# Reshaping a minibinder for an archaeal 4Fe-4S protein

Our target is a 4Fe-4S domain-containing protein from Archaea.

Here is its sequence: MSNKNTGGKGSFINLLIPPRVREVKITEVLPCLAAEDRIRVVGNTGEKLSDLLPVMYLYLPQATYSRESDSVSFMFEEHLITVFGEGKITATNLKDKDEAIRTLNYVKDLLNRAAIYVNRHGVPSLELMSSKPKVNPIEINKSLPKKDCGECGVSTCYGFAVKLALGECKPSMCPYLDANSQKELQKKIHFIQI

And here is the starting binder: MSKLKQIKKEIIEILENNPPKEAKKKVKKLLKKYKKEGVYDPQTFYVLNFLDDNVPDTDDEEEIEMMRAYLIQIVERVFAGADN

Predicted structure:
């Protein structure tokens, strides 16, 4: 378990819990069906991931979860990603293999954070998963100051609310939200924290 | 028009031209249709499953329009690059 480092304290062996996923190996690179200059990839973790998928579902505002296919699907940037419980990951709409590697490393990070969650809290119950609120830009917009000032990078607060619901922005980008308001807004976007 | 572009257009037309209750019914029918036809692309199934869960159950016109804009942006984002 890593802790804060205070430089100059001498050498420690960091006794970290090994990550569940050490590497995602790309095993297939295929053209996208409709986009001639884009690729899709299949990666494999070599690990069973079924216990992690409920956590990813609860954390990611846009995710869909299928018990039938044992998978979770979500968007990251313009890439549709599916994680399968048997250890496979797919990603689409990629420019090249370098972008695929970066995208799969993002997914690896999420999986390892989900594994820490499961270690601490157990696999989420069906009741918890059923209680996930739907991300609602209407309710997000109600929490915004409605100055339409553009300082967050979005010209209207309505547009910012939509981008928050899409996971494209963070509450901290609005300079007029205090810490409590940012925290409450974060709860509307990410149902659990990982 | 590519197959994914055609599917995208069909989904957006459902969202733009129907009140929420009818849009949800049409999305469910479309999901069943594509399962029967063996359409297995991840974009189509992700969007249709997401929409099945997220078309609003409200009669408030302002809420309907905000949710419609949100849902259309998700469709656009998922199908980015499918336009050719």
């Amino acid at each position: 378990m890593s802790n804060k480092n205070t430089g100059g304290k001498g050498s420690f062996i960091n006794l970290l819990i090994p990550p569940r996923v050490r590497e995602v190996k790309i095993t297939e690179v295929l053209p996208c069906l409709a986009a001639e200059d884009r690729i899709r990839v299949v990666g494999n973790t070599g690990e069973k991931l079924s216990d992690l998928l409920p956590v990813m579902y609860l954390y990611l505002p846009q995710a869909t979860y299928s018990r039938e296919s044992d998978s979770v699907s979500f968007m990251f940037e313009e890439h549709l990603i599916t994680v399968f419980g048997e250890g496979k990951i797919t990603a689409t709409n990629l420019k090249d293999k370098d972008e695929a590697i970066r995208t799969l490393n993002y997914v690896k990070d999420l999986l390892n954070r989900a594994a820490i969650y499961v270690n601490r809290h157990g696999v989420p119950s069906l009741e918890l998963m059923s209680s996930k609120p739907k991300v609602n830009p209407i309710e997000i917009n109600k929490s915004l100051p409605k100055k339409d000032c553009g300082e967050c990078g979005v010209s209207t607060c309505y547009g910012f609310a939509v981008k928050l619901a899409l996971g494209e922005c963070k509450p901290s980008m609005c300079p007029y939200l205090d810490a409590n308001s940012q925290k409450e807004l974060q709860k509307k976007i990410h149902f659990i924290q990982i | 028009m590519s197959k994914l572009k055609q599917i995208k257009k069909e989904i957006i037309e459902i969202l733009e031209n129907n009140p929420p209750k009818e849009a949800k019914k049409k999305v469910k029918k479309l999901l069943k249709k594509y399962k029967k036809e063996g359409v297995y692309d991840p974009q189509t199934f992700y969007v249709l499953n997401f929409l099945d869960d997220n078309v609003p159950d409200t009669d408030d016109e302002e809420e309907i329009e905000m949710m419609r804009a949100y849902l259309i942006q998700i469709v656009e984002r998922v199908f980015a690059g499918a336009d050719n």

Every structure and binding outcome here comes from computation, and none from measurement.

## Helix 4 and its neighbours

We begin with two binder swaps, E to D at position 63 and Q to K at position 73. E63 rests against target I138, while Q73 grazes target V162 and L166. Against the target, this design is predicted to perform on par with the starting binder, which remains the current lead. D63 still reaches I138 and K73 settles onto L166, so the swaps may simply preserve what matters here.

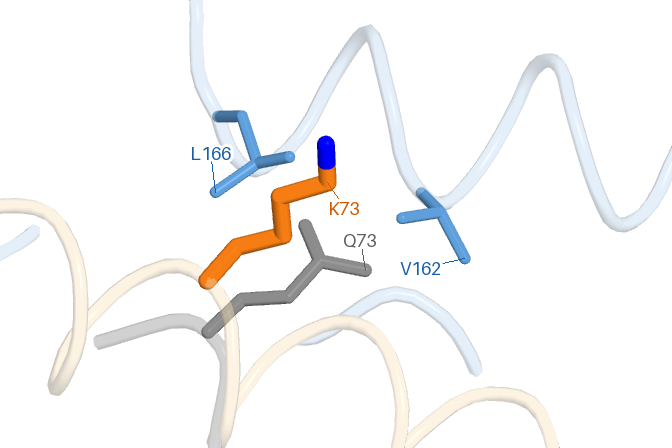
Q to K at position 73 beside target V162 and L166, with the old side chain gray, the new one orange and target residues blue. Only one of the repeated predictions is pictured each time, with dashes for its possible hydrogen bonds; the description keeps to bonds found in a majority of the models.

Now take Q to T at position 43 and V to F at position 78. Q43, on helix 3, brushes target L80, and V78, on helix 4, sits against target M75. Predicted recognition of the target is far poorer than in the current lead. No reliable bound arrangement emerges. Perhaps the ring is too bulky beside M75, though we can't separate the swaps.

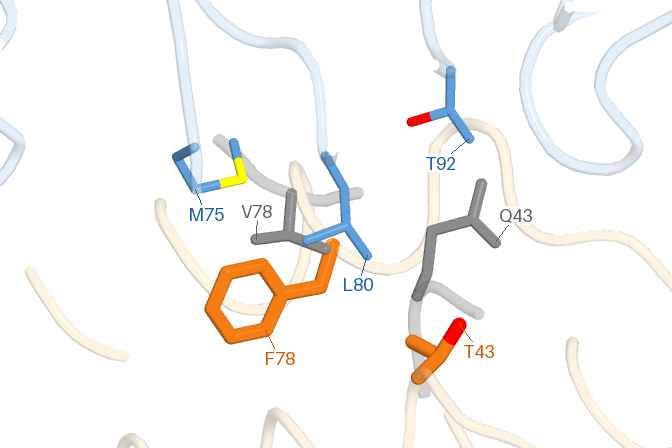
V to F at position 78 and Q to T at position 43, with target M75, L80 and T92.

Next come Y to N at position 70 and R to G at position 77. Y70 covers target P137, V162, A165 and L166. R77 hydrogen-bonds to the target backbone at E77 and L166 and forms a salt bridge with target E168. Once these swaps are made, the binder is expected to grip more loosely than the current lead. N70 touches target Y158 and V162, while G77 makes only glancing contact. Losing both nonpolar cover and a charge pair plausibly accounts for that.

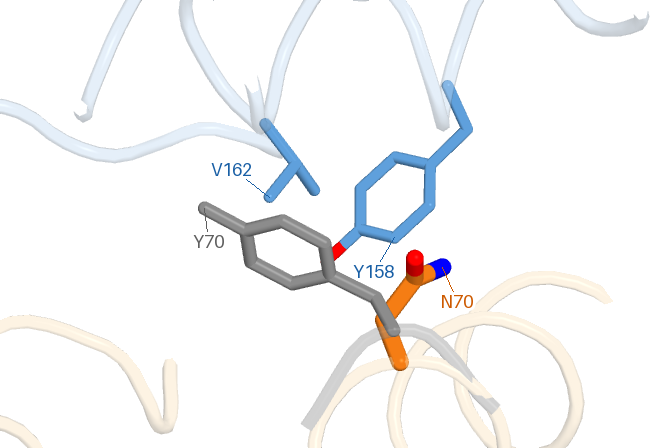
Y to N at position 70 near target Y158 and V162, with the old binder laid onto the new pose.

What about Y to Q at position 70 with V to M at position 78? These replace the ring on the target's P137 patch and the valine against target M75. This design is predicted to perform far worse than the current lead. It finds no convincing position on the target, and two flexible side chains may be poor substitutes for those firmer shapes.

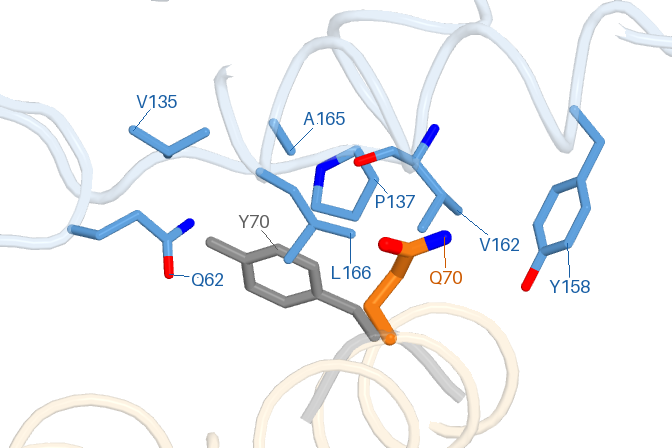
Y to Q at position 70, overlaid on the earlier pose, with target P137, V162, A165 and L166.

## Helix 3 and the target's strands

Here we have Q to R at position 43, Y to I at position 46 and G to N at position 81. Y46 lies across target T64, S73, F74, M75 and L80 and hydrogen-bonds to the backbone of target Q62. Q43 skims target L80, and G81, on helix 4, skims target A34, A35 and N93. Modelled recognition is far poorer than in the current lead, with no trustworthy complex to inspect. Isoleucine may fail to span the strands as a ring does, but the other swaps could also contribute.

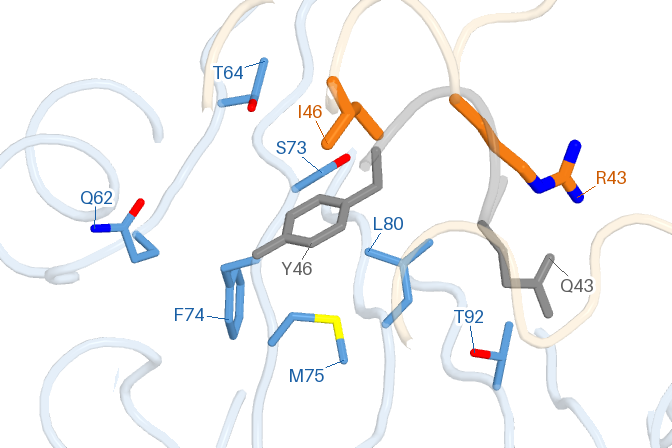
Y to I at position 46 and Q to R at position 43, with target Q62, T64, M75 and L80.

Consider P to D at position 42 and N to K at position 49, both on helix 3. P42 just reaches target L80, and N49 has no consistent partner. With these swaps, the binder is expected to grip more tightly than the current lead, so both carry forward. D42 makes no lasting contact, but K49 lies against target T64. Binder N54 and M66 gain hydrogen bonds to target Q62 and Y158, respectively, although some packing is lost elsewhere. Lysine's longer reach may help, as might removing a helical proline.

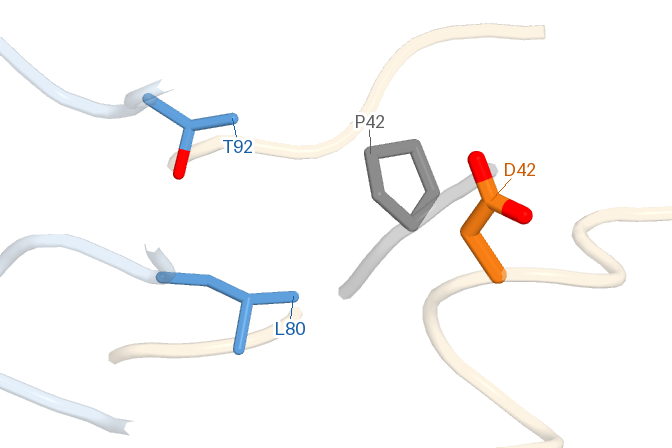
P to D at position 42, with target L80 and T92.

On that new lead, we get Y to F at position 46 and A to P at position 80. Y46 still covers the strands and bonds to target Q62, while A80 lightly touches target C32, A34, A35 and N93. The computed performance is worse than the current lead's. F46 keeps the packing but loses the hydrogen bond, and P80 meets target N93. The cost could come from the missing hydroxyl or from proline straining helix 4.

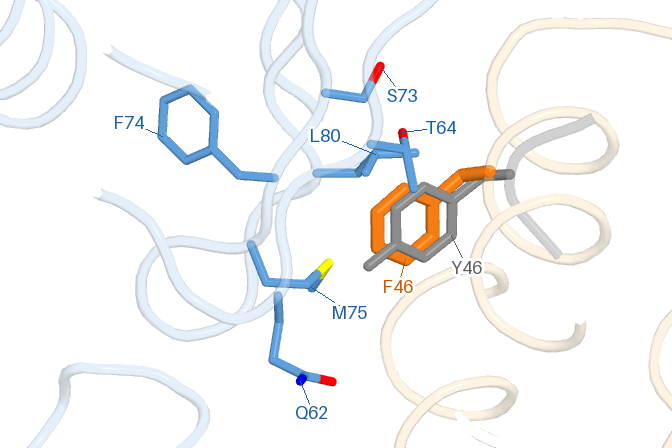
Y to F at position 46, with target Q62, T64, S73, F74, M75 and L80.

## The target's loops and the P137 patch

Y to F at position 46 appears again, now with D to E at position 53 and Y to R at position 70. Both tyrosines hydrogen-bond to target Q62, with Y46 on the strands and Y70 on target P137 and V162. D53 hardly reaches target K134. Predicted recognition improves over the current lead, and all three swaps carry forward.

The binder shifts. F46 adds target F74 to its packing, and the longer E53 hydrogen-bonds to target Y57. R70 bonds to the target backbone at P61 and A165 while lying along P137, A165 and L166. Arginine may suit this spot because its stem packs while its tip donates hydrogen bonds, although no swap earns the credit alone.

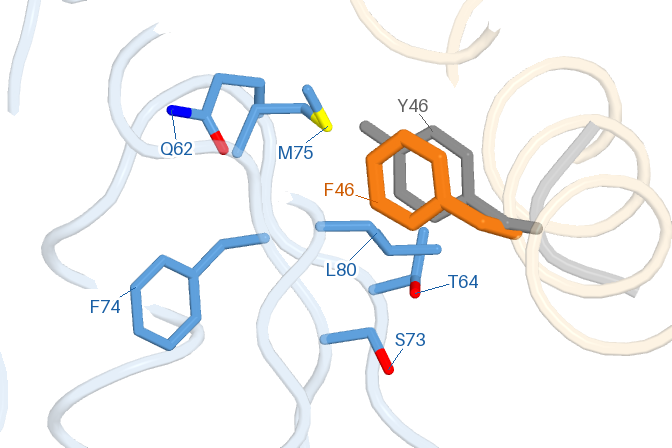
Y to F at position 46, among target Q62, T64, S73, F74, M75 and L80.

Now come K to N at position 49, E to D at position 53 and R to F at position 70. K49 touches target T64 and bonds to the backbone of target Y65, E53 holds target Y57, and R70 bridges target P61 and A165. The binder is expected to grip far more loosely than the current lead. It shifts again, with N49 still on T64, D53 grazing target K134 and F70 on target P137, V162 and L166. All three positions lose their hydrogen bonds, suggesting that packing alone doesn't compensate.

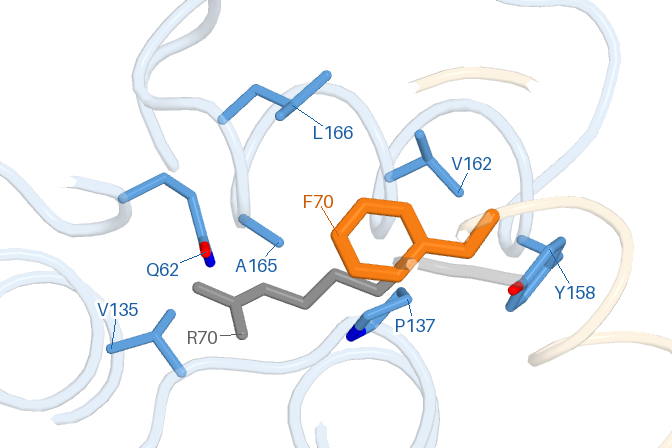
R to F at position 70, with target P137, V162, A165 and L166.

This design combines M to E at position 66, R to F at position 70 and Q to I at position 73. M66 nestles among target P137, I138, N141 and Y158. R70 makes its backbone bonds, and Q73 touches target L166 and bonds to target E168. It is predicted to perform far worse than the current lead. In the shifted complex, E66 loses P137 and N141, F70 packs without hydrogen bonds, and I73 only skims target V162. Lost polar links and a charge on a largely nonpolar surface are both plausible causes.

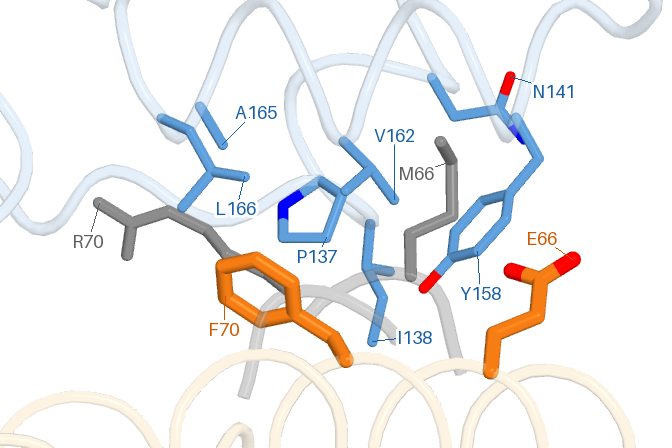
R to F at position 70 and M to E at position 66, with target P137, I138, Y158 and L166.

Next we have F to I at position 50, E to N at position 63 and E to A at position 65. F50 leans on target Q62, E63 bonds to target N136 and touches target I138, and E65 brushes target Y158. Modelled recognition is far poorer than in the current lead. The binder's placement is uncertain, so we can only suspect that the smaller side chains give up useful support on both helices.

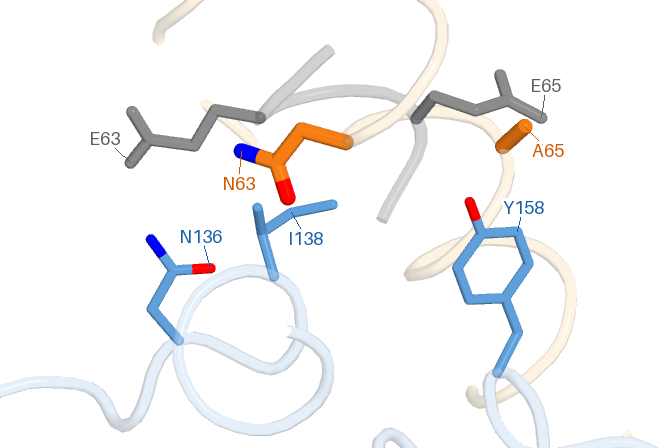
E to N at position 63 and E to A at position 65, with target N136, I138 and Y158.

## Around the rim of the interface

Take F to K at position 45, P to D at position 56 and N to I at position 84. F45 has no regular target partner, while loop residues P56 and N84 graze target K134 and R38, respectively. The expected grip is far looser than the current lead's, and no dependable complex appears. Such faint original contacts don't explain this, though the swaps might disturb the binder's own fold.

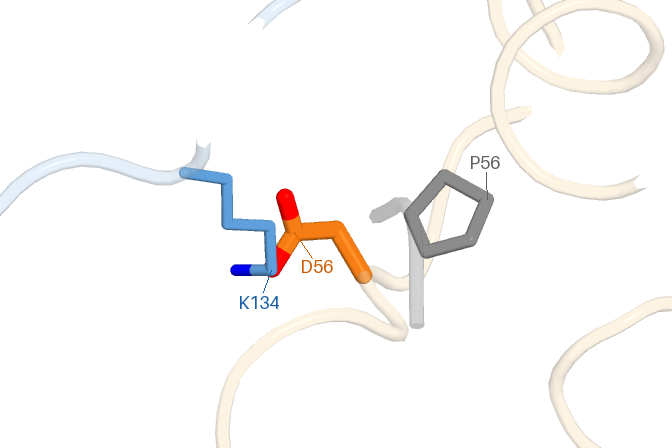
P to D at position 56, overlaid on the earlier pose, with target K134.

What happens with D to G at position 42, E to N at position 63 and R to K at position 70? D42 skims target L80, E63 bonds to target N136, and R70 links target P61 and A165. Computed performance falls far below the current lead's, without a credible bound position. Lysine keeps the charge but may not reproduce arginine's branched hydrogen bonding. Notice, though, that N63 also appears in an earlier design that fares badly.

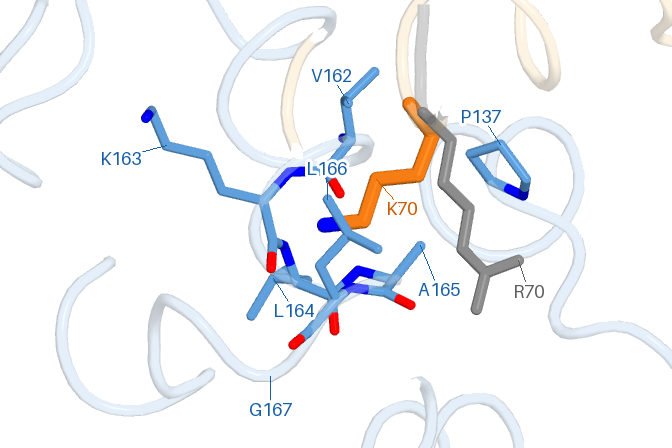
R to K at position 70, overlaid on the earlier pose, with target P137, V162, A165 and L166.

Now look at N to Y at position 54 and A to S at position 80. N54 lightly touches target K134, and A80 sits against target E78. Predicted recognition is far poorer than in the current lead, and the binder can't be placed reliably. Tyrosine might crowd the target's K134 loop, or serine might weaken helix 4.

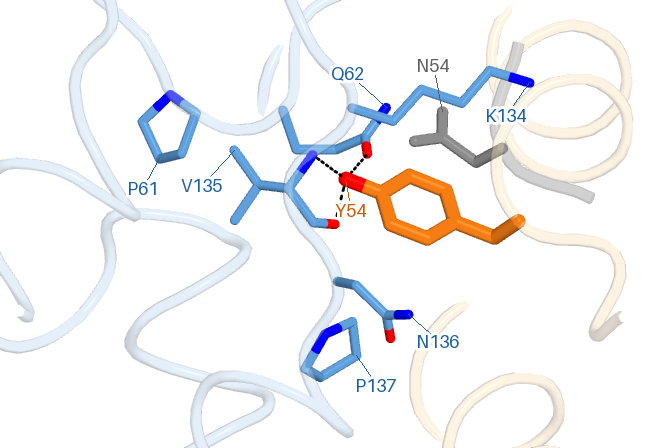
N to Y at position 54, with target P61, Q62 and K134 through P137.

Here the swaps are E to K at position 62 and N to D at position 84. E62 rests on target I138, and N84 just reaches target R38. The binder is expected to grip far more loosely than the current lead. K62 only brushes target I138 and Y158, and D84 brushes target A34. Reduced packing may matter, as might repulsion between D84 and target E36 and D37, but the contacts hardly explain so large a drop.

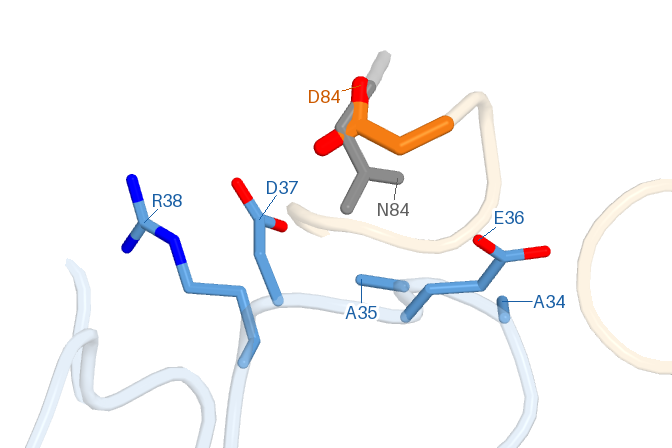
N to D at position 84, with target A34 through R38.

Consider Y to F at position 40, A to S at position 69 and V to L at position 78. Y40, in a loop, grazes target A34, while A69 and V78 sit against target V162 and M75, respectively. This design is predicted to perform far worse than the current lead, with no well-defined complex. Every design that enlarges position 78 fares badly, which hints at limited room, although each carries other swaps too.

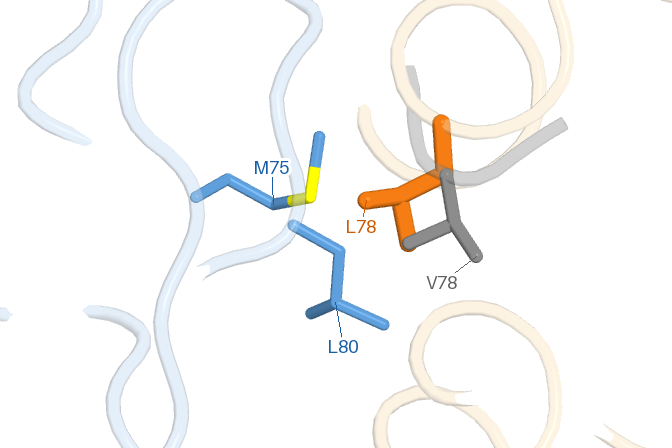
V to L at position 78, overlaid on the earlier pose, with target M75 and L80.

## The whole interface

The best design carries D42, F46, K49, E53 and R70. It is predicted to perform far better than the starting binder, with a confidently modelled interface.

Here is its sequence: MSKLKQIKKEIIEILENNPPKEAKKKVKKLLKKYKKEGVYDDQTFFVLKFLDENVPDTDDEEEIEMMRARLIQIVERVFAGADN

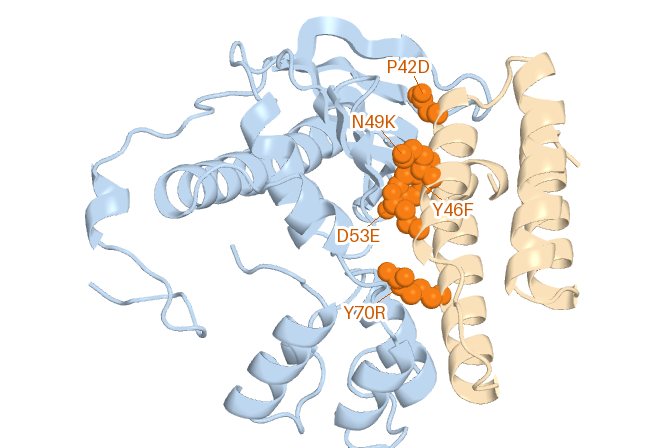
The final complex, with the target pale blue, the binder pale orange and side chains that differ from the start as orange spheres.

So what does this target want? Since the swaps come in groups, our lessons about single positions are inferences. On binder helix 3, the predictions favor an aromatic ring at 46 across the target's strands and F50 against target Q62. They also favor long polar side chains, K49 and E53, reaching the target's Y65 backbone and Y57.

On binder helix 4, they favor nonpolar M66, M67 and I74 around target P137 and L166, with compact A69 and V78 against target V162 and M75. Arginine at 70 combines packing with backbone hydrogen bonds. Around that core, binder E62 and E63 engage the target's N136 and I138 region, while binder Q73 and R77 hold target E168.

The predictions argue against removing the ring at 46, putting a charge at 66, enlarging 78 or trading away the polar links at 49, 53, 63, 70 and 77. They also call for care at the rim, where even lightly touching residues may matter.